A helical minibinder against a flavin-dependent thymidylate synthase

The starting design, a 92-residue minibinder, lay with its second and third helices against a flavin-dependent thymidylate synthase from an unclassified Candidatus Dependentiae.

Target: MHKKLDPLKDNLSLVELVRISGNDLDIVNAARVCYGHQSETITDRDEKLIKYLLVNKHTSPFEHNQISFKIKAPLFVVRQWMRHRVGVSYNEISGRYSVSPLDFYVPQKLRTPDAVNKQGSNAAELKNEKELLAQYKKTIESSANTYKELLENGVARELARCVLPLCTYTEFIFTCNLVSLMHFLSLRLDKHAQWEIQQYSQSMLDLAKPHFPVSLALYEELKINNQI

Starting design: SEEEEEVLDEIEEVAEDLEDVAEDDGAAREFAEMVRNFIEHARNNNDFAIDTFFDGGLGFMSEFKSDNEEARELMKDLVELFERFRELYENQ

Here is the predicted structure of the unmutated complex.
Amino acid sequence: MHKKLDPLKDNLSLVELVRISGNDLDIVNAARVCYGHQSETITDRDEKLIKYLLVNKHTSPFEHNQISFKIKAPLFVVRQWMRHRVGVSYNEISGRYSVSPLDFYVPQKLRTPDAVNKQGSNAAELKNEKELLAQYKKTIESSANTYKELLENGVARELARCVLPLCTYTEFIFTCNLVSLMHFLSLRLDKHAQWEIQQYSQSMLDLAKPHFPVSLALYEELKINNQI
Amino acid sequence: SEEEEEVLDEIEEVAEDLEDVAEDDGAAREFAEMVRNFIEHARNNNDFAIDTFFDGGLGFMSEFKSDNEEARELMKDLVELFERFRELYENQ
Repeated sequence: MHKKLDPLKDNLSLVELVRISGNDLDIVNAARVCYGHQSETITDRDEKLIKYLLVNKHTSPFEHNQISFKIKAPLFVVRQWMRHRVGVSYNEISGRYSVSPLDFYVPQKLRTPDAVNKQGSNAAELKNEKELLAQYKKTIESSANTYKELLENGVARELARCVLPLCTYTEFIFTCNLVSLMHFLSLRLDKHAQWEIQQYSQSMLDLAKPHFPVSLALYEELKINNQI
Repeated sequence: SEEEEEVLDEIEEVAEDLEDVAEDDGAAREFAEMVRNFIEHARNNNDFAIDTFFDGGLGFMSEFKSDNEEARELMKDLVELFERFRELYENQ
């Protein structure tokens, strides 16, 4: 059973399912708590109930769970990510920026503005992509060397880190419930969201779906059809 | 239609009465909210939301249980009104 995915396919990025509690049955039973009737299995009637709840935005039953992911992502992705504040929690894993080796995101392809603004068709390739990527890597190397030198000369880490590029990886725990997750996915799985955070979003969906197969399959269907 | 709107008005009134009768009952408040959402969808001609309510939501409301006899009677009235709306809606 896969618990880890490499969303950016660089052997550095990570989405790992660390903890999960709850399932589709818990959602159905939360909705029915005031009736004293509890189901032991998901039925066709329960599936119709879940669909009704999603379509009519009666979301409180979907709060009765907890999902925690370990995320390794570049700072520029994390900045977008942490704009999600409602119903979520963040914890630093490794004392952020402190002692670990620095890892950096290097895109496999350099996207043009047309690729970002288009519907995910083949992007135009840059003629000088190899040279631009070399400059990208050189800048990373220079920044990392300066950071190391500042630390060796006693500069405070909080100030030394200011020379590190936004492509620097960091790690955190992201904890949510299914309501918060679906909200995140609605905004960040969208093809108009930045490509990198879309890959993290897809990875979280793939890891969560086996645990909430009815709810998340209905969520996907309804989203694709613009019915939610 | 004019008939559909009249039934919706009755649905709204019965739902308000249900909420008042079961003031301390969280389930009654949830059902009143579900009713208000349904009425909004019906008045906006959101056919998908209406169909989904009749597929899964109405059955859920029909499972309502309470020791409060007045609440049970109001819920029964509400379900009957929804069935009447369904007939009008499907026969347009």

On helix 2, binder Ala27, Glu30, Phe31 and Met34 rested against target Cys34, His58, Tyr35 and Tyr52, respectively, and binder His41 hydrogen-bonded to target Asn56. On helix 3, binder Phe48, Thr52 and Phe53 covered the target helix bearing Lys51, Tyr52 and Val55. Binder Phe60 and Glu63 met the target around Arg32, Tyr35 and Arg45.

All structures and binding effects here were computed, not measured. Each variant edited the reference, meaning the best binder so far, and was compared with it.

The first variant combined Glu30→Met on helix 2 with Asp55→Glu and Phe60→Glu on helix 3, and was predicted to strengthen binding. Phe60 had lain against target Ala31, Arg32, Tyr35 and Leu49. Glu60 instead formed salt bridges with Arg32 and Arg45 and a hydrogen bond to Tyr35, while binder Glu63 lost Arg32. Residue 30 traded target His58 for Tyr35, and residue 55 stayed peripheral. An acid between arginines plausibly helped, though no edit was isolated. This became the reference.

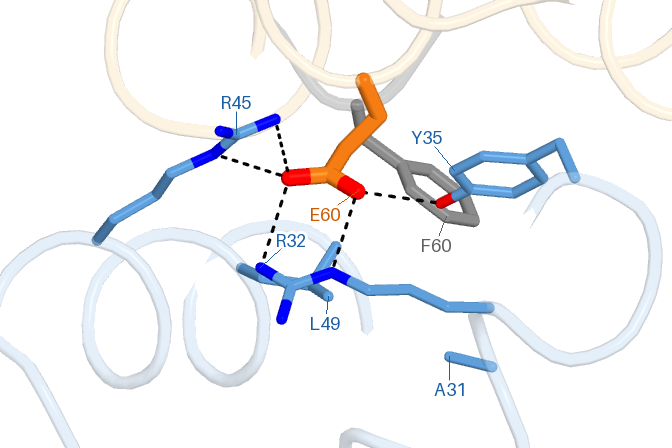
Phe60→Glu beside target Arg32, Tyr35 and Arg45, with the old side chain gray, the new one orange and target residues blue. Here and below, any dashes link polar atoms that lie close in one sampled model; the description keeps to bonds found in a majority of the models.

Ala27→Leu with Glu55→Tyr was expected to reduce affinity sharply. Ala27 had sat against target Cys34 and Tyr35, while Glu55 only grazed target Lys48 and Lys51. The variant could not be placed reliably, so crowding by either larger side chain was only a guess.

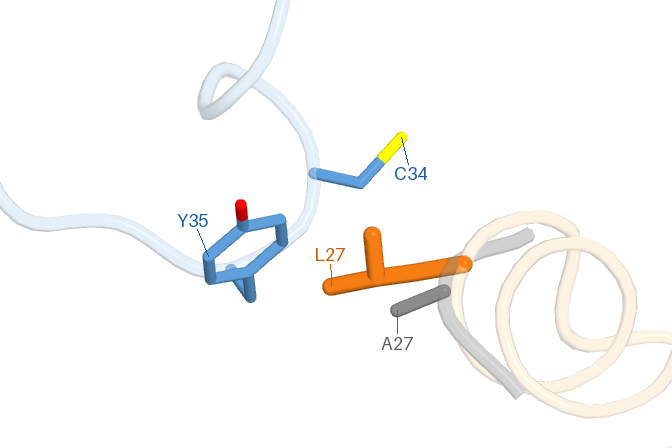
Ala27→Leu, overlaid on the reference pose, near target Cys34 and Tyr35.

Ala27→Met, Met34→Arg and Asn37→Thr, all on helix 2, were predicted to weaken binding greatly. No dependable binding mode emerged. Asn37 had been marginal, but Met34 had lain against target Tyr52, and arginine put a positive charge there, facing an already basic surface.

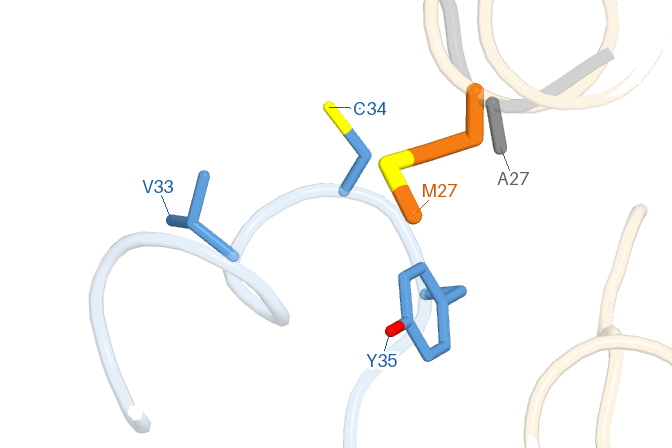
Ala27→Met, overlaid on the reference pose, near target Val33, Cys34 and Tyr35.

For Glu55→Leu with Glu63→Val, a large drop in affinity was expected. The binder's placement became uncertain. Both edits removed acids near basic target residues, and valine could not replace the salt bridge from Glu63 to target Arg45, perhaps the greater loss.

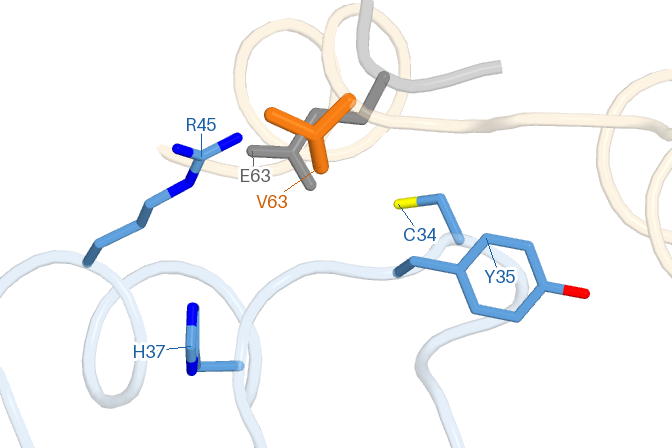
Glu63→Val near target Tyr35, His37 and Arg45.

Asn37→Asp with Phe64→Met, in the loop after helix 3, was expected to enhance affinity. Asn37 had only brushed target Asn56 and His58, whereas Asp37 settled against Asn56 and hydrogen-bonded to His58. Met64 reached target Tyr35, where Phe64 had made no lasting contact. These gains apparently outweighed the loss of packing by binder Ala27 and Phe31 and of the backbone hydrogen bond from binder Gly59 to target Arg45. Both edits entered the reference.

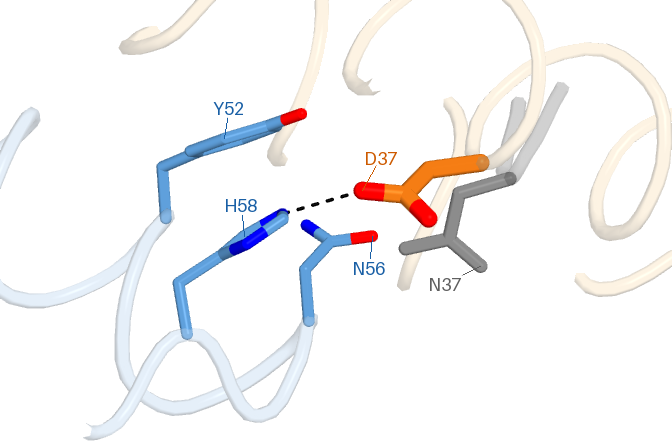
Asn37→Asp beside target Tyr52, Asn56 and His58.

Gly26→Glu, Phe48→Glu and Glu63→Pro together were predicted to weaken binding severely, and left no reliable pose. Gly26 had just reached target Cys34. Phe48 had spanned target Lys51, Val55, Leu222 and Gln227, a partly greasy patch ill suited to a carboxylate. Proline removed the partner of target Arg45 and may have distorted helix 3.

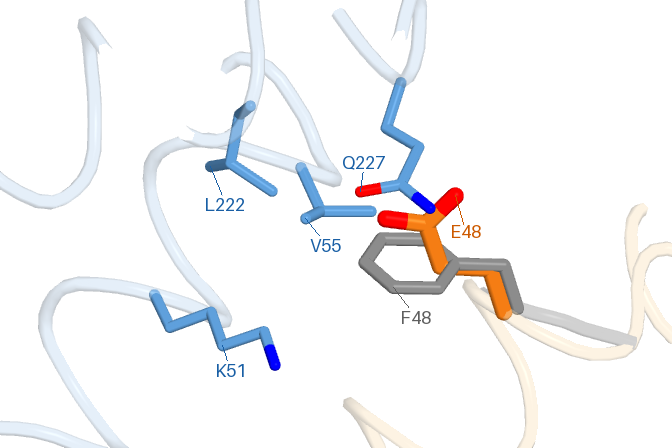
Phe48→Glu, overlaid on the reference pose, near target Lys51, Val55, Leu222 and Gln227.

With Glu33→Asn and Glu60→Lys, affinity was expected to fall steeply. Glu33, on helix 2, had rested on target His58. No trustworthy complex resulted, but repulsion seemed a likely cause, since lysine put a positive charge where Glu60 had paired with target Arg32 and Arg45.

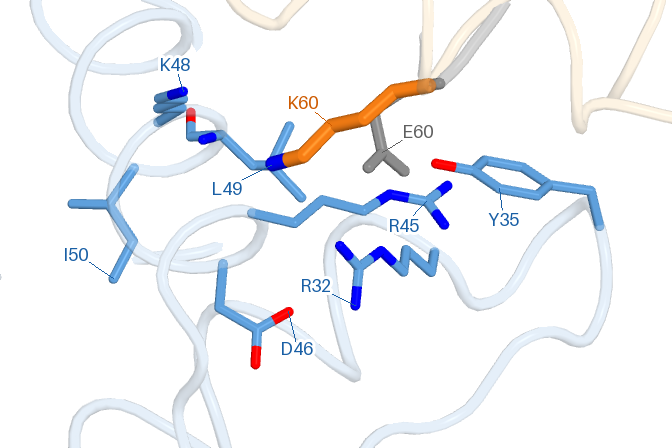
Glu60→Lys, overlaid on the reference pose, near target Arg32, Tyr35, Arg45 and Leu49.

Asp37→Gln, Thr52→Glu and Gly57→Phe were predicted to weaken binding markedly. The contacts did not readily explain this. Gln37 kept the bond to target His58 and added one to the Asn56 backbone, Glu52 paired with target Lys51, and Phe57 leaned on target Tyr52, which glycine had scarcely reached. However, binder residue 52 lost its own packing on Tyr52, and binder Met64 left target Tyr35. Those losses may have mattered more than the gains.

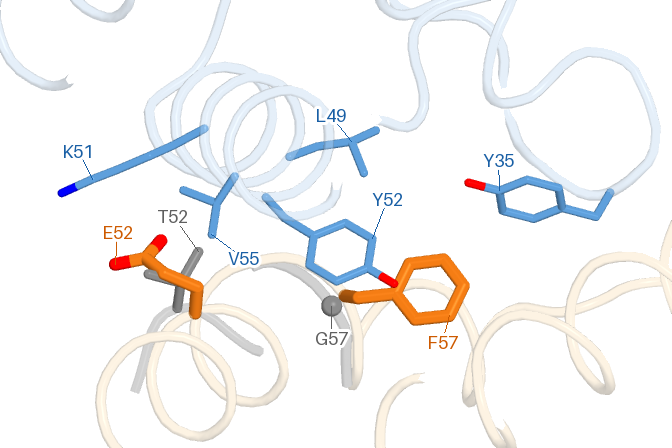
Thr52→Glu and Gly57→Phe near target Lys51, Tyr52 and Val55.

Much lower affinity was expected for Phe48→Trp with Glu60→Arg. The binder found no convincing position. Like lysine, arginine at 60 confronted target Arg32 and Arg45 with their own charge. That alone could have sufficed, leaving it unclear whether tryptophan fitted the patch around target Val55.

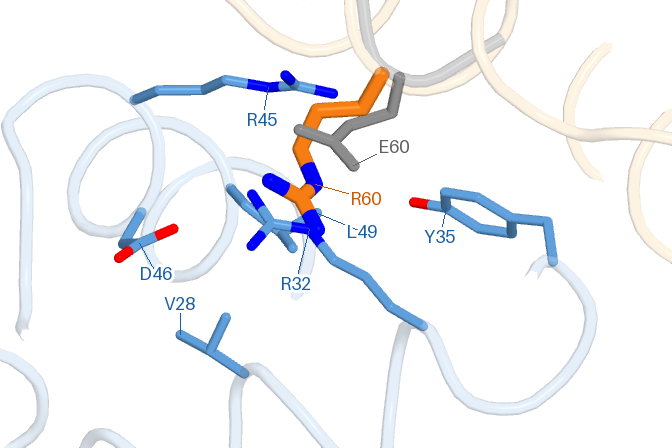
Glu60→Arg, overlaid on the reference pose, near target Arg32, Tyr35 and Arg45.

Glu33→Thr with Met34→Asp was predicted to weaken binding substantially, again without a credible pose. The original side chains had covered target His58 and Tyr52, respectively. Both replacements were shorter, and aspartate, like arginine earlier, put a charge where methionine had offered the tyrosine ring a nonpolar surface.

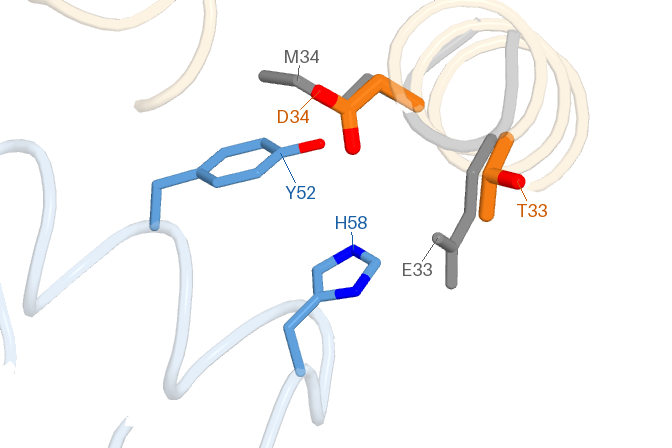
Met34→Asp and Glu33→Thr, overlaid on the reference pose, near target Tyr52 and His58.

The reversion Glu60→Phe, paired with Glu63→Asp, was expected to reduce affinity greatly. Phe60 regained its original packing but gave up the salt bridges to target Arg32 and Arg45 and the hydrogen bond to Tyr35. Asp63 kept the bridge to Arg45 and touched Tyr35, which pointed to position 60 as the likelier cause.

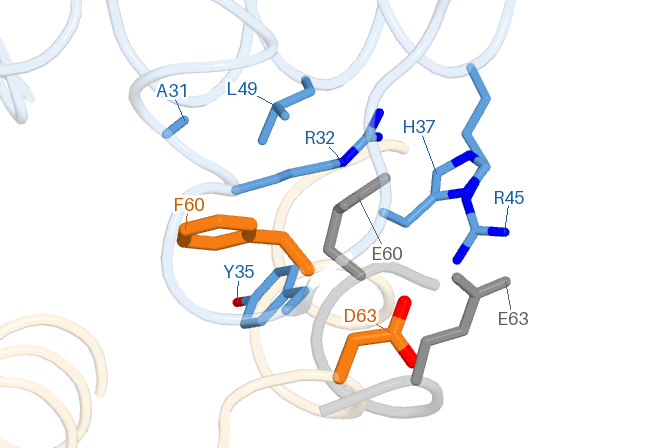
Glu60→Phe and Glu63→Asp near target Arg32, Tyr35, Arg45 and Leu49.

Gly56→Tyr and Gly57→Thr, in helix 3, were predicted to make binding far weaker. Both glycines had lightly touched target Tyr52, and Gly56 also target Lys48 and Leu49. The variant's position was unresolved, but added side chains may have kept the helix from approaching closely.

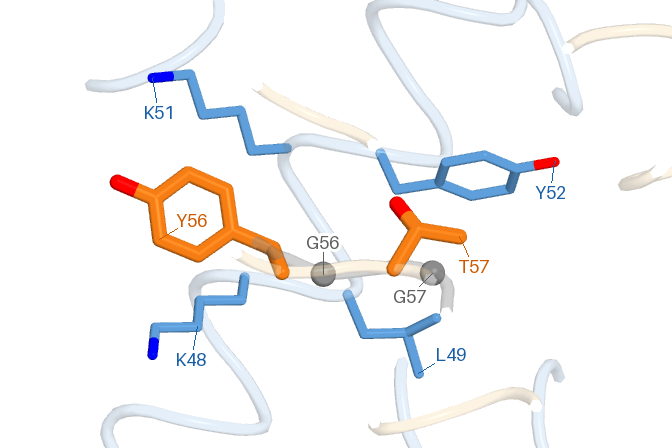
Gly56→Tyr and Gly57→Thr near target Lys48, Leu49 and Tyr52.

Asp37→Glu with Met64→Gln was expected to reduce affinity sharply, and gave no reliable arrangement. Glutamate kept the charge but lengthened the side chain that had bonded to target His58, while glutamine offered target Tyr35 a more polar neighbor than methionine. Either could have been responsible.

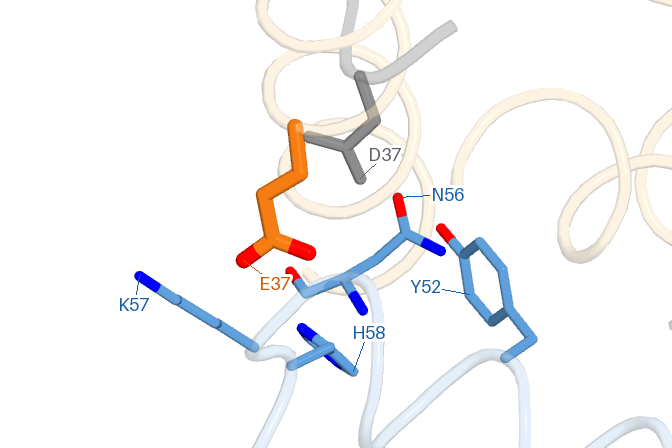
Asp37→Glu near target Tyr52, Asn56 and His58.

Binding was predicted to weaken considerably with Phe53→Leu and Glu60→Asp. The contacts offered little explanation. Leu53 still met target Tyr52, Asp60 retained the salt bridges and hydrogen bond of Glu60, and new contacts appeared elsewhere. The aromatic ring at 53 or the longer reach at 60 may have given a better fit.

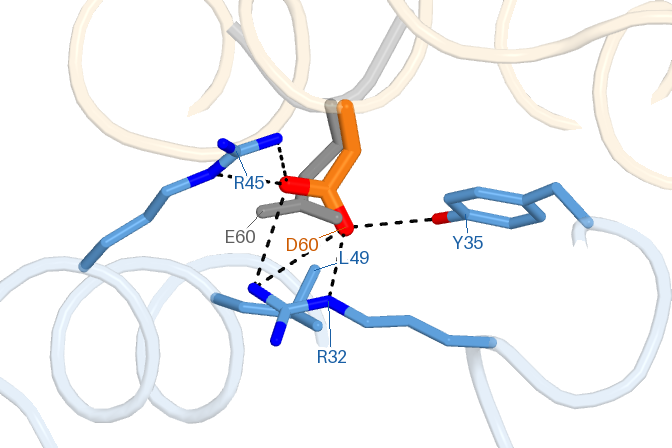
Glu60→Asp beside target Arg32, Tyr35, Arg45 and Leu49.

Glu33→Ala with Asp37→Arg was expected to reduce affinity heavily. Ala33 hardly reached target His58, and Arg37 stayed against target Asn56 but lost the hydrogen bond to His58. Both edits thus loosened the hold on that histidine, which a new bond from binder Thr52 to Asn56 apparently could not offset.

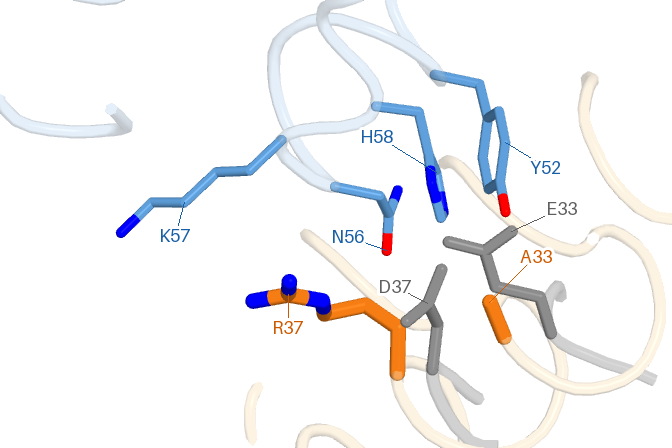
Asp37→Arg and Glu33→Ala near target Asn56 and His58.

Gly59→Thr with Glu60→His was predicted to weaken binding, though less drastically. Thr59 pressed on target Arg45, which glycine had only skimmed. His60 hydrogen-bonded to target Tyr35 and lay against Ala31 and Leu49, perhaps partly compensating for the lost salt bridges. Binder Met34 also slipped off target Tyr52.

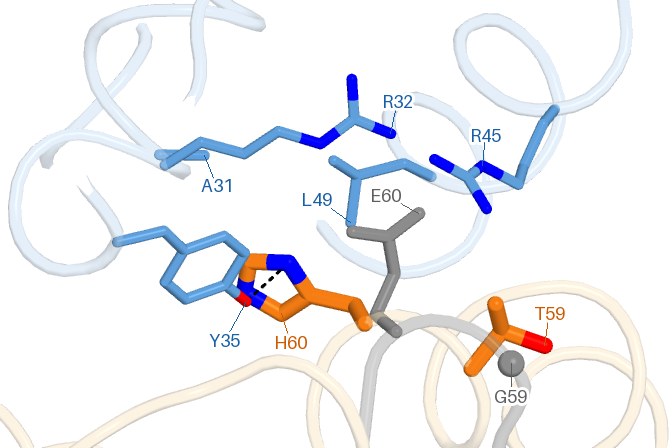
Glu60→His and Gly59→Thr near target Arg32, Tyr35, Arg45 and Leu49.

Ala27→Val with Thr52→Val was expected to enhance affinity. Val27 sat against target Cys34, which alanine by then hardly touched. Val52 kept threonine's contacts with target Lys51, Tyr52 and Val55, with a methyl in place of the hydroxyl, and binder Asp37 gained a hydrogen bond to Tyr52. Compact nonpolar side chains seemed to suit these sites, although the contributions could not be separated. Both edits were carried forward.

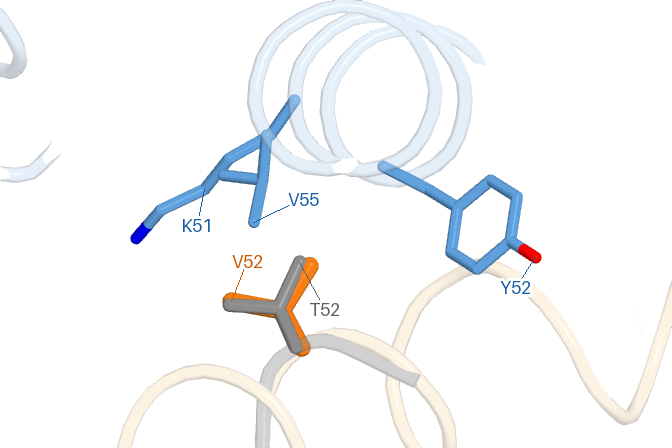
Thr52→Val beside target Lys51, Tyr52 and Val55.

That variant was the best overall, with a confidently modelled interface and much stronger predicted binding than the start. It carried Ala27→Val, Glu30→Met, Asn37→Asp, Thr52→Val, Asp55→Glu, Phe60→Glu and Phe64→Met.

Final design: SEEEEEVLDEIEEVAEDLEDVAEDDGVARMFAEMVRDFIEHARNNNDFAIDVFFEGGLGEMSEMKSDNEEARELMKDLVELFERFRELYENQ

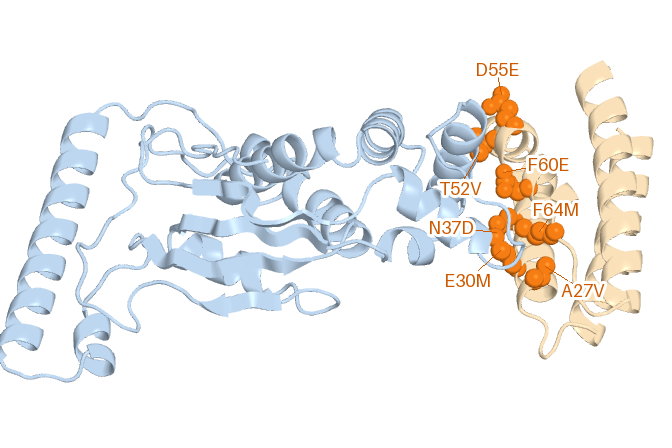
The final complex, with the target pale blue, the binder pale orange and side chains that differ from the start as orange spheres.

For this target, the predictions favored acidic and polar anchors around a nonpolar center, although edits always came in groups and individual preferences remained inferences. Binder Glu60 paired with target Arg32 and Arg45 and bonded to Tyr35, supported by Glu63 at Arg45. Binder Asp37, Glu33 and His41 held the target's Asn56 and His58 region. The center favored binder Met34, Val52 and Phe53 against target Tyr52, with Phe48 toward target Leu222. Binder Met30 and Met64 covered target Tyr35, and Val27 met target Cys34.

The changes to avoid, as predicted, were positive charge at binder positions 37 and 60, charge at 34, 48 or 52, long side chains at 27, and bulk in place of glycines 56 and 57. Even variants that kept an acid but changed its length at 37, 60 or 63 fared poorly, so matching the target's charge did not appear to be enough.